Antibody recognition of the adapter protein ClpS

The target is the ATP-dependent Clp protease adapter protein ClpS from Nostocales, and the binder is an antibody Fv.

Target sequence: MSVETIEKRSTSRQLAPRYRVLLHNDDYNSMEYVVKVLMTTVTSITQPQAVSIMMEAHHNGLALVISCAQEHAEFYCETLTNHGLISTIEPDE

Starting design: VH: QVQLQQSGPELVRPGVSVKISCKGSGYTFTDRNMHWVKQSHAESLEWIGVIFLKRLDTNYNQKFKDKATMTVDISSSTAYLELARLTSEDSAIYYCARQFRGGQGMDYWGQGTLVTVSS VL: DIVMTQTPKFLLVSAGDKVTITCKASQSISKLLTWYQQKPGQSPKLLIYYASRRYTGVPDRFTGSGYGTDFTFTISTVQAEDLAVYFCQQESRRPVTFGGGTKVEIK

Here is the predicted structure of the unmutated complex.
């Protein structure tokens, strides 16, 4: 009895690409406001996590907010931007 | 299909005010921030400020804080720029421009509104 | 304010030439650098964002690169329709600032 192997069609859709949502430093918004927007936008983030993200962006210029599916990453990036923060997305390696 | 339609040209005398409109269509107006940009001549672009439509707040370039007032009417999907106490230095083309992504530019621009201040 | 120094101010080139424009920021802006094209009588059009990403519908001949303070915009094989003023822009820190523009003429 032989088994045919046809799993070569495409696996990219089965392995949904993930994206990093990044927060960039900005000197305009207060640290308290940045923490508030992070927590209200990405509801899974706790206050200590949001403070850590904000401090990393402040010190290093850039911080990882979350890694997630592309549609969620785009939503988070757009929402953070609409509240005056600087956010970008990049494919996760 | 995204379009930003601005009001027509203005010819005014020094000392008066003008109010420029920018109507957005083809997208959900409150999903994108709106910028205003001054072009005094072909190689001079200056950022006036941004309206954050989700928070209903503004941020101005300090250079323009006493000159420009940005407002919005959500129900008509229209942003406004009011310029006060005009002088000849305010003669320029004024653009509204929709935020693409944070820190990553503006993907749709209005056609521009020429303001000419004459004595 | 972050000063964006764009060079050259003017280029006269032949169709098929390579055009290179540089933009230098007075302090690091990471990759938060945008390039616009403004043809005569038109509004600016977004070409390149995040230093190197082409906006939708932008031809492959337009490329960008750079990080931090030094950025480069290239038209690999310039065409007659590329006659325009090109601007860089940063939004890493407010106020948003633009380069002084590069006028590209084709002859």
């Amino acid at each position: 009895m032989s088994v045919e192997t046809i799993e070569k069609r495409s696996t990219s859709r089965q392995l949904a690409p993930r994206y990093r949502v990044l927060l960039h430093n900005d000197d305009y918004n207060s640290m308290e406001y940045v923490v508030k927007v992070l927590m209200t936008t990405v509801t899974s983030i706790t206050q200590p996590q949001a403070v850590s993200i904000m401090m990393e962006a402040h010190h290093n210029g850039l911080a990882l907010v979350i890694s997630c599916a592309q549609e969620h990453a785009e939503f988070y990036c757009e929402t953070l931007t609409n509240h005056g923060l600087i956010s970008t997305i990049e494919p996760d390696e | 299909q995204v379009q930003l339609q601005q009001s027509g040209p203005e010819l005014v005398r020094p000392g008066v005010s003008v109010k420029i409109s920018c109507k957005g269509s083809g997208y959900t107006f409150t999903d994108r921030n709106m910028h205003w940009v001054k072009q005094s001549h072909a190689e001079s672009l200056e950022w006036i400020g941004v309206i954050f439509l989700k928070r209903l707040d503004t941020n101005y370039n300090q250079k323009f804080k006493d000159k420009a007032t940005m407002t919005v009417d959500i129900s008509s999907s229209t942003a406004y720029l009011e310029l006060a106490r005009l002088t000849s230095e305010d003669s320029a083309i004024y653009y509204c421009a929709r935020q693409f992504r944070g820190g990553q530019g503006m993907d749709y621009w209005g056609q521009g509104t020429l303001v000419t201040v004459s004595s | 304010d972050i000063v964006m120094t764009q060079t050259p101010k003017f280029l006269l080139v032949s169709a098929g030439d390579k055009v290179t424009i540089t933009c230098k920021a007075s302090q690091s802006i990471s990759k938060l650098l945008t390039w616009y094209q403004q043809k005569p009588g038109q509004s600016p059009k977004l070409l390149i964002y995040y230093a190197s990403r082409r906006y939708t519908g932008v031809p492959d001949r337009f490329t960008g690169s750079g990080y931090g303070t030094d950025f480069t915009f290239t038209i690999s094989t310039v065409q007659a329709e590329d006659l325009a003023v090109y601007f860089c822009q940063q939004e890493s820190r407010r106020p948003v600032t633009f380069g002084g523009g590069t006028k590209v003429e084709i002859k």

Every structure here is computed, and each gain, loss or lack of change in binding is likewise an estimate rather than a measurement. Numbering is sequential along each chain and follows no antibody scheme. Binder residues are marked VH or VL; unmarked residues belong to the target.

In the starting design, VH covers the end of a target helix, from E78 to H83, and the loop residue G84 beyond it. VH R32 forms a salt bridge with E78, while VH D31 and VH N33 hydrogen-bond to N82 and T81. VL lies over the neighbouring strands, with VL L32 against H24 and I86 and VL Y50 against T88 and E90. VL R93 pairs with D27 in a loop. Each design below is built on the best so far, the incumbent, and compared with it.

1. As a variant of the starting design, VH F52Q is predicted to be a weaker binder. The phenylalanine in CDR-H2 rests on G84, whereas the glutamine version yields no reliable pose. Glycine leaves its backbone exposed for a neighbour to cover, and a flexible, polar amide may be a poor cover. With no trustworthy geometry, that explanation is tentative. The starting design remains the incumbent.

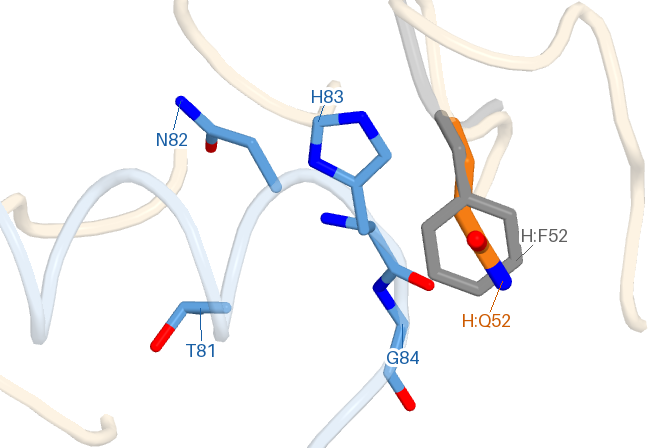
VH F52Q beside target T81, N82, H83 and G84, with the old side chain gray, the new one orange and target residues blue. Each close-up shows one of several predicted models, with close polar atoms joined by dashes; some don't hold up in repeat predictions, and the text doesn't count them.

2. VH G102Y leaves predicted affinity about the same. The CDR-H3 glycine makes a backbone hydrogen bond to T81; the tyrosine instead bonds to D26 and lies against D26, G84, L85 and I86. Elsewhere, contacts form with Y28, H24 and E90, but VH D31, VH R32 and VH N33 lose their polar links to the helix. The gains and losses appear to cancel, and the glycine stays.

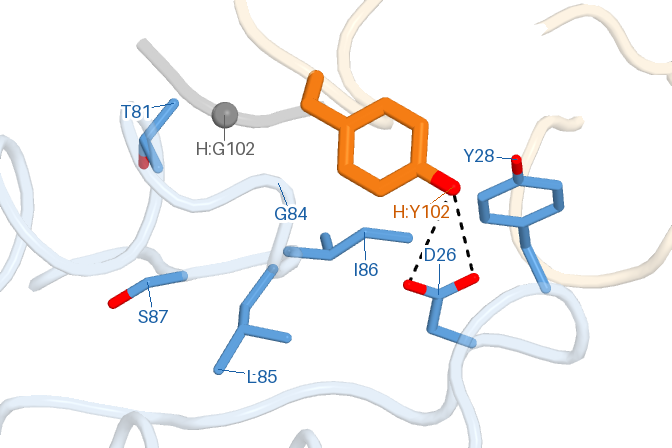
VH G102Y with target D26, Y28, T81 and G84 through S87.

3. After VH T58V, modelled binding moves neither up nor down to any clear extent. Valine resembles threonine in shape but has a methyl in place of the hydroxyl. Either residue only grazes Y28 from CDR-H2, so the difference probably has little to act on. The incumbent is unchanged.

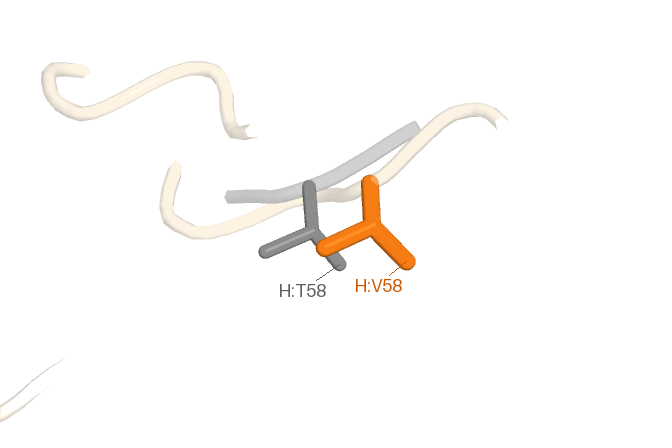
VH T58V, with no target residue near enough to be drawn.

4. With VH F52I, the binder's predicted grip tightens. Isoleucine keeps the contact with G84 and adds one with H83. VH R55 gives up its contacts with H83, and VL R94 its hydrogen bond to the G84 backbone, yet the balance is favorable. Taken with the glutamine result, this suggests that the end of the helix suits a nonpolar partner, and that a compact, branched one fits better than a flat ring. This design becomes the incumbent.

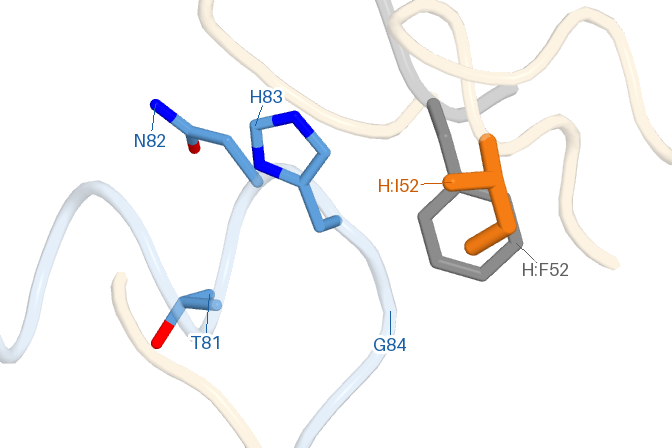
VH F52I beside target T81, N82, H83 and G84.

5. VH R55W weakens computed binding. In the incumbent, this CDR-H2 arginine hydrogen-bonds to N29 and leans on Y33. Tryptophan bonds to Y33 and meets H83, but nearby VH D57 and VH T58 both lose hydrogen bonds to Y28. The rigid indole may be accommodated at the expense of the rest of the loop. The arginine is retained.

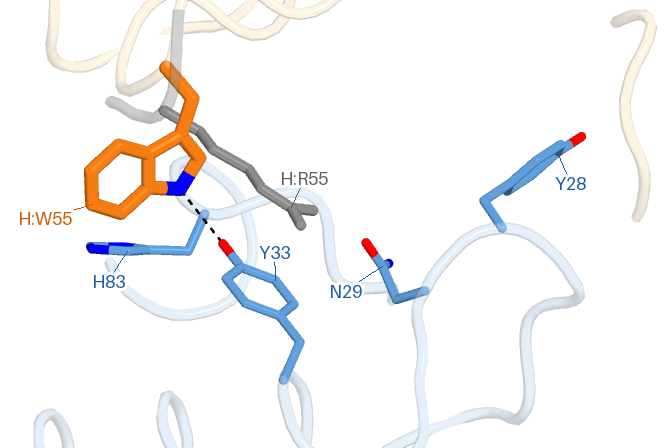
VH R55W among target Y28, N29, Y33 and H83.

6. The VL S30Y variant is expected to bind more strongly than the incumbent. The CDR-L1 serine scarcely reaches H24. Tyrosine lies against both H24 and L62 and hydrogen-bonds to E90, while the adjacent VL K31 gains a salt bridge to the same glutamate. A ring with a polar tip seems well matched to these strands, which offer packing surface beside a carboxylate. The substitution joins VH F52I in the new incumbent.

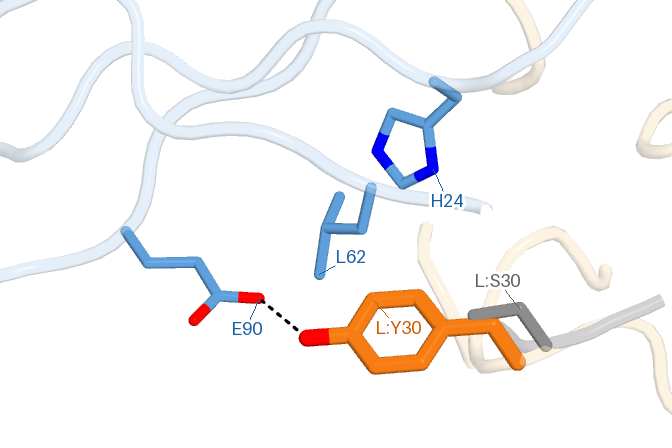
VL S30Y with target H24, L62 and E90.

7. VH R55S keeps predicted affinity roughly where it is. Serine gives up the arginine's contacts with N29 and Y33 and makes no lasting ones of its own. Those contacts evidently add little on balance, so the tryptophan's penalty more likely comes from its bulk than from the missing arginine. The incumbent stands.

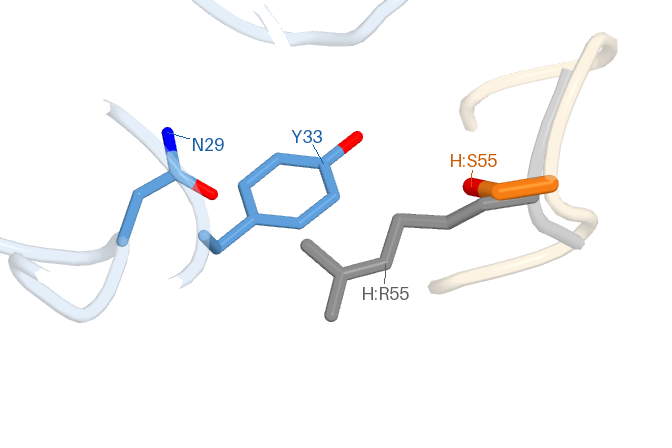
VH R55S near target N29 and Y33.

8. In the model, VH G103Q shifts binding in neither direction appreciably. The CDR-H3 glycine brushes I86, and the glutamine makes equally faint contact with T81, T88 and I89. There seems to be room for a side chain, but the amide finds no firm partner. The substitution is not carried forward.

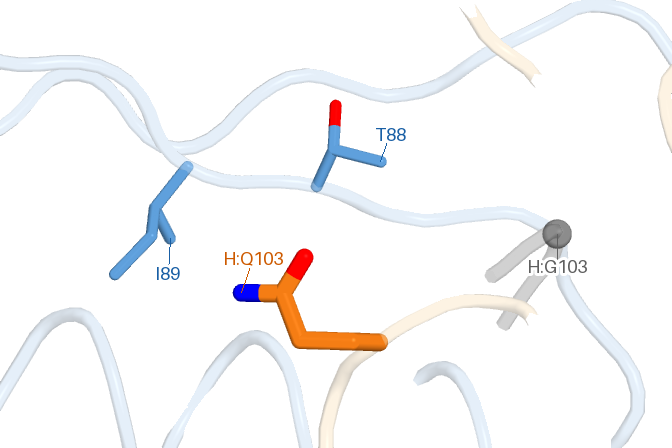
VH G103Q near target T88 and I89, with the old binder laid onto the new pose.

9. When the binder is altered by VL R94K, its computed hold stays much as it was. The CDR-L3 arginine lies against Y28 and bonds to it through the backbone; lysine keeps the charge but has no persistent target contact. Although a flat guanidinium often suits an aromatic ring, this pairing appears dispensable. The incumbent keeps its arginine.

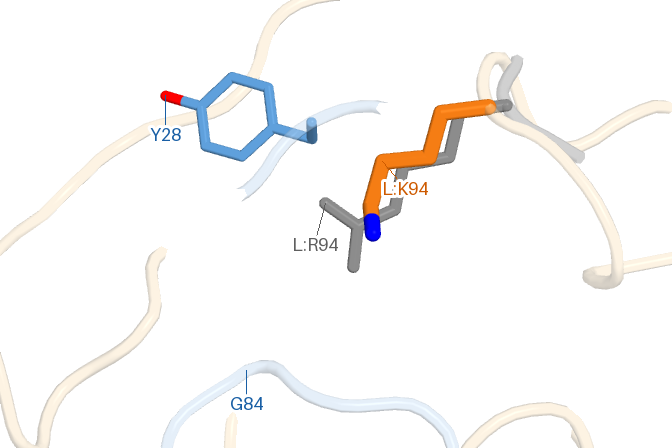
VL R94K near target Y28 and G84.

10. VH G103E leaves predicted binding essentially as is. The glycine's faint contact with I86 gives way to glancing ones with T88 and I89. Since neither an amide nor a carboxylate makes a clear difference, the position is probably only loosely engaged. The glycine is kept.

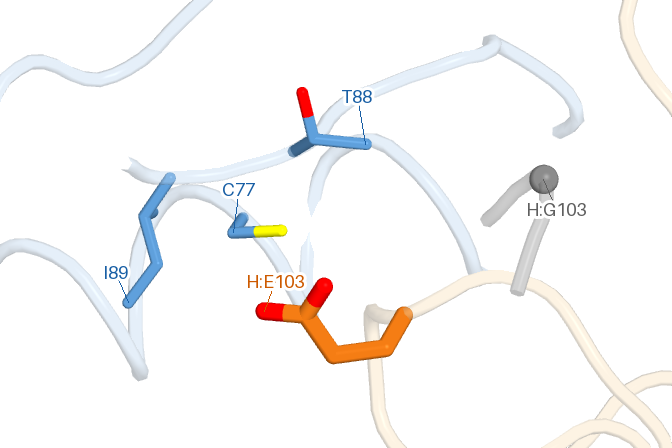
VH G103E near target C77, T88 and I89, with the old binder laid onto the new pose.

11. VL R53Y is modelled as about as effective a binder as the incumbent. The CDR-L2 arginine hydrogen-bonds to the I89 backbone, whereas tyrosine merely skims P91. The lost bond may be worth little because water can satisfy an exposed backbone group just as well. The incumbent is unchanged.

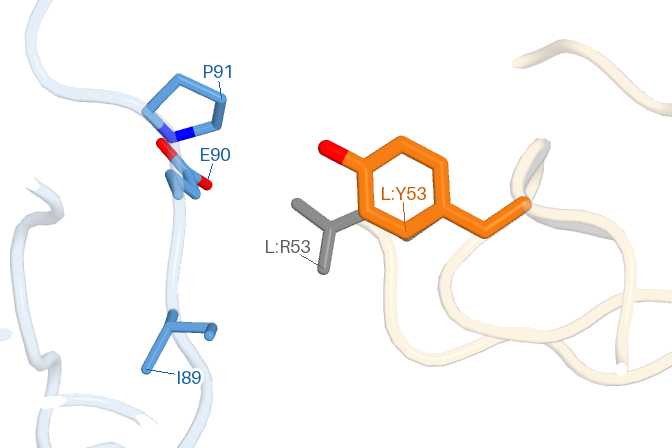
VL R53Y beside target I89, E90 and P91.

12. VH N33K lowers predicted affinity sharply. The CDR-H1 asparagine hydrogen-bonds to the T81 backbone, while lysine makes only marginal contact with T81 and G84. VH D31 also loses its bond to N82, and VH I52 comes away from H83 and G84. A short amide can serve the free carbonyls at a helix end; a long, charged side chain probably cannot fit without unseating its neighbours. The asparagine stays.

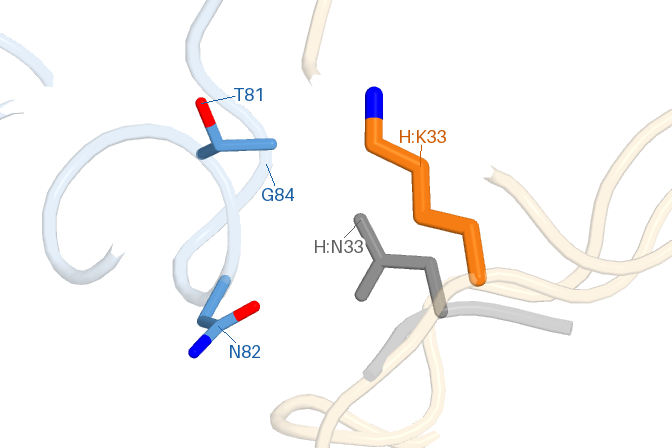
VH N33K beside target T81, N82 and G84.

13. After VH G102E, computed binding moves downward. In place of the glycine's backbone bond to T81, glutamate bonds to Y28 and presses against Y28, T81, G84, L85 and I86. VL gains some packing on I86 and H24, but VH D31 and VH N33 lose their helix bonds, as they do with tyrosine here, and VH I52 leaves H83. Both large side chains seem to disturb the helix contacts, and glutamate may compensate less well because it puts a charge against largely nonpolar surface. The substitution is discarded.

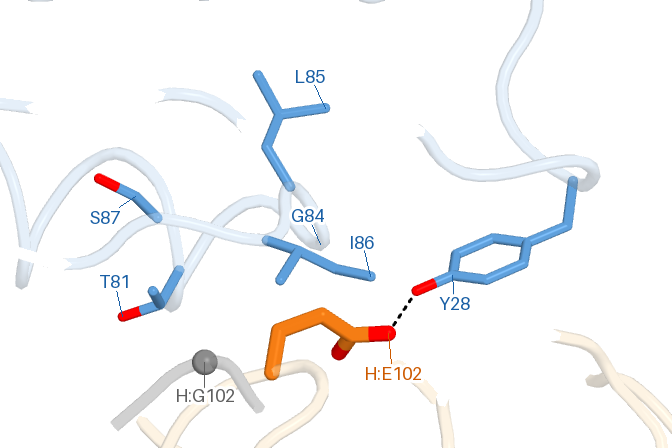
VH G102E with target Y28, T81 and G84 through S87.

14. VL Y50S greatly loosens the predicted grip. The CDR-L2 tyrosine both lies against and hydrogen-bonds to T88 and E90, and serine sustains none of this. The pose shifts and VL Y30 loses its bond to E90, although VL L32 picks up I86. A hydroxyl without the ring's reach and surface is apparently not enough to seat VL on the strand. The tyrosine is retained.

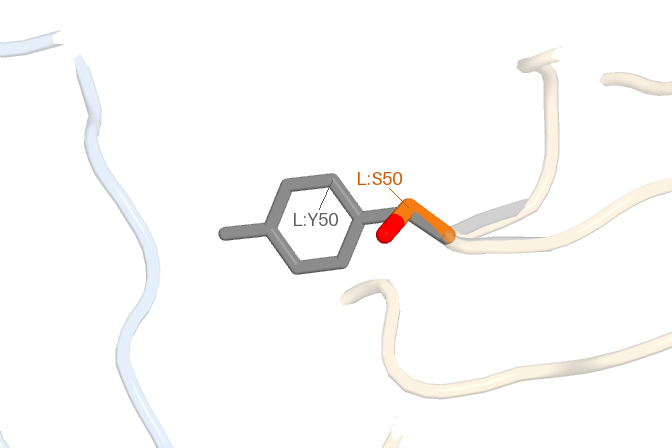
VL Y50S, with the old binder laid onto the new pose and no target residue near enough to be drawn.

15. VL V96M strengthens modelled binding. Neither valine nor methionine at this CDR-L3 position makes sustained contact with the target, so the contacts do not explain the gain. An effect on packing within the Fv is possible but unproven. This design becomes the incumbent.

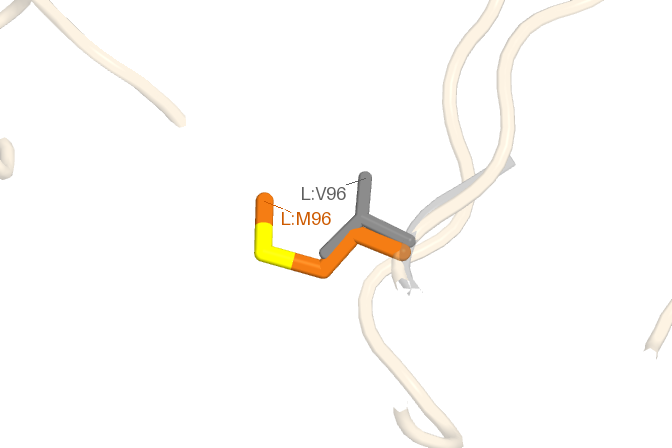
VL V96M, with no target residue near enough to be drawn.

The best design overall is VH F52I + VL S30Y + VL V96M. It has a confidently modelled interface and is predicted to bind far better than the starting design.

Final design: VH: QVQLQQSGPELVRPGVSVKISCKGSGYTFTDRNMHWVKQSHAESLEWIGVIILKRLDTNYNQKFKDKATMTVDISSSTAYLELARLTSEDSAIYYCARQFRGGQGMDYWGQGTLVTVSS VL: DIVMTQTPKFLLVSAGDKVTITCKASQSIYKLLTWYQQKPGQSPKLLIYYASRRYTGVPDRFTGSGYGTDFTFTISTVQAEDLAVYFCQQESRRPMTFGGGTKVEIK

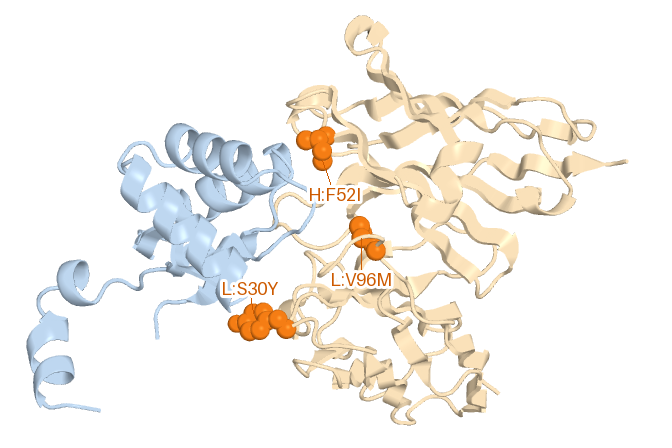
The whole final complex, with the target pale blue, the binder pale orange and the side chains that differ from the start as orange spheres.

The predictions favor a binder that holds two patches of ClpS together. At the helix end, they favor a short amide at VH 33 for the T81 backbone and a branched, nonpolar side chain at VH 52 over H83 and G84, with glycine at VH 102 leaving these contacts undisturbed. On the strands, they favor tyrosines at VL 50 and VL 30, which cover T88, H24 and L62 and share E90 with VL K31. Methionine is preferred to valine at VL 96, for reasons that remain unclear.

The substitutions to avoid, by the same predictions, are above all lysine at VH 33 and serine at VL 50, followed by glutamine at VH 52, tryptophan at VH 55 and glutamate at VH 102. VH 58, VH 103, VL 53 and VL 94 tolerate the replacements tried, as VH 55 does serine. New contacts appear to pay when they leave the hold on both patches intact.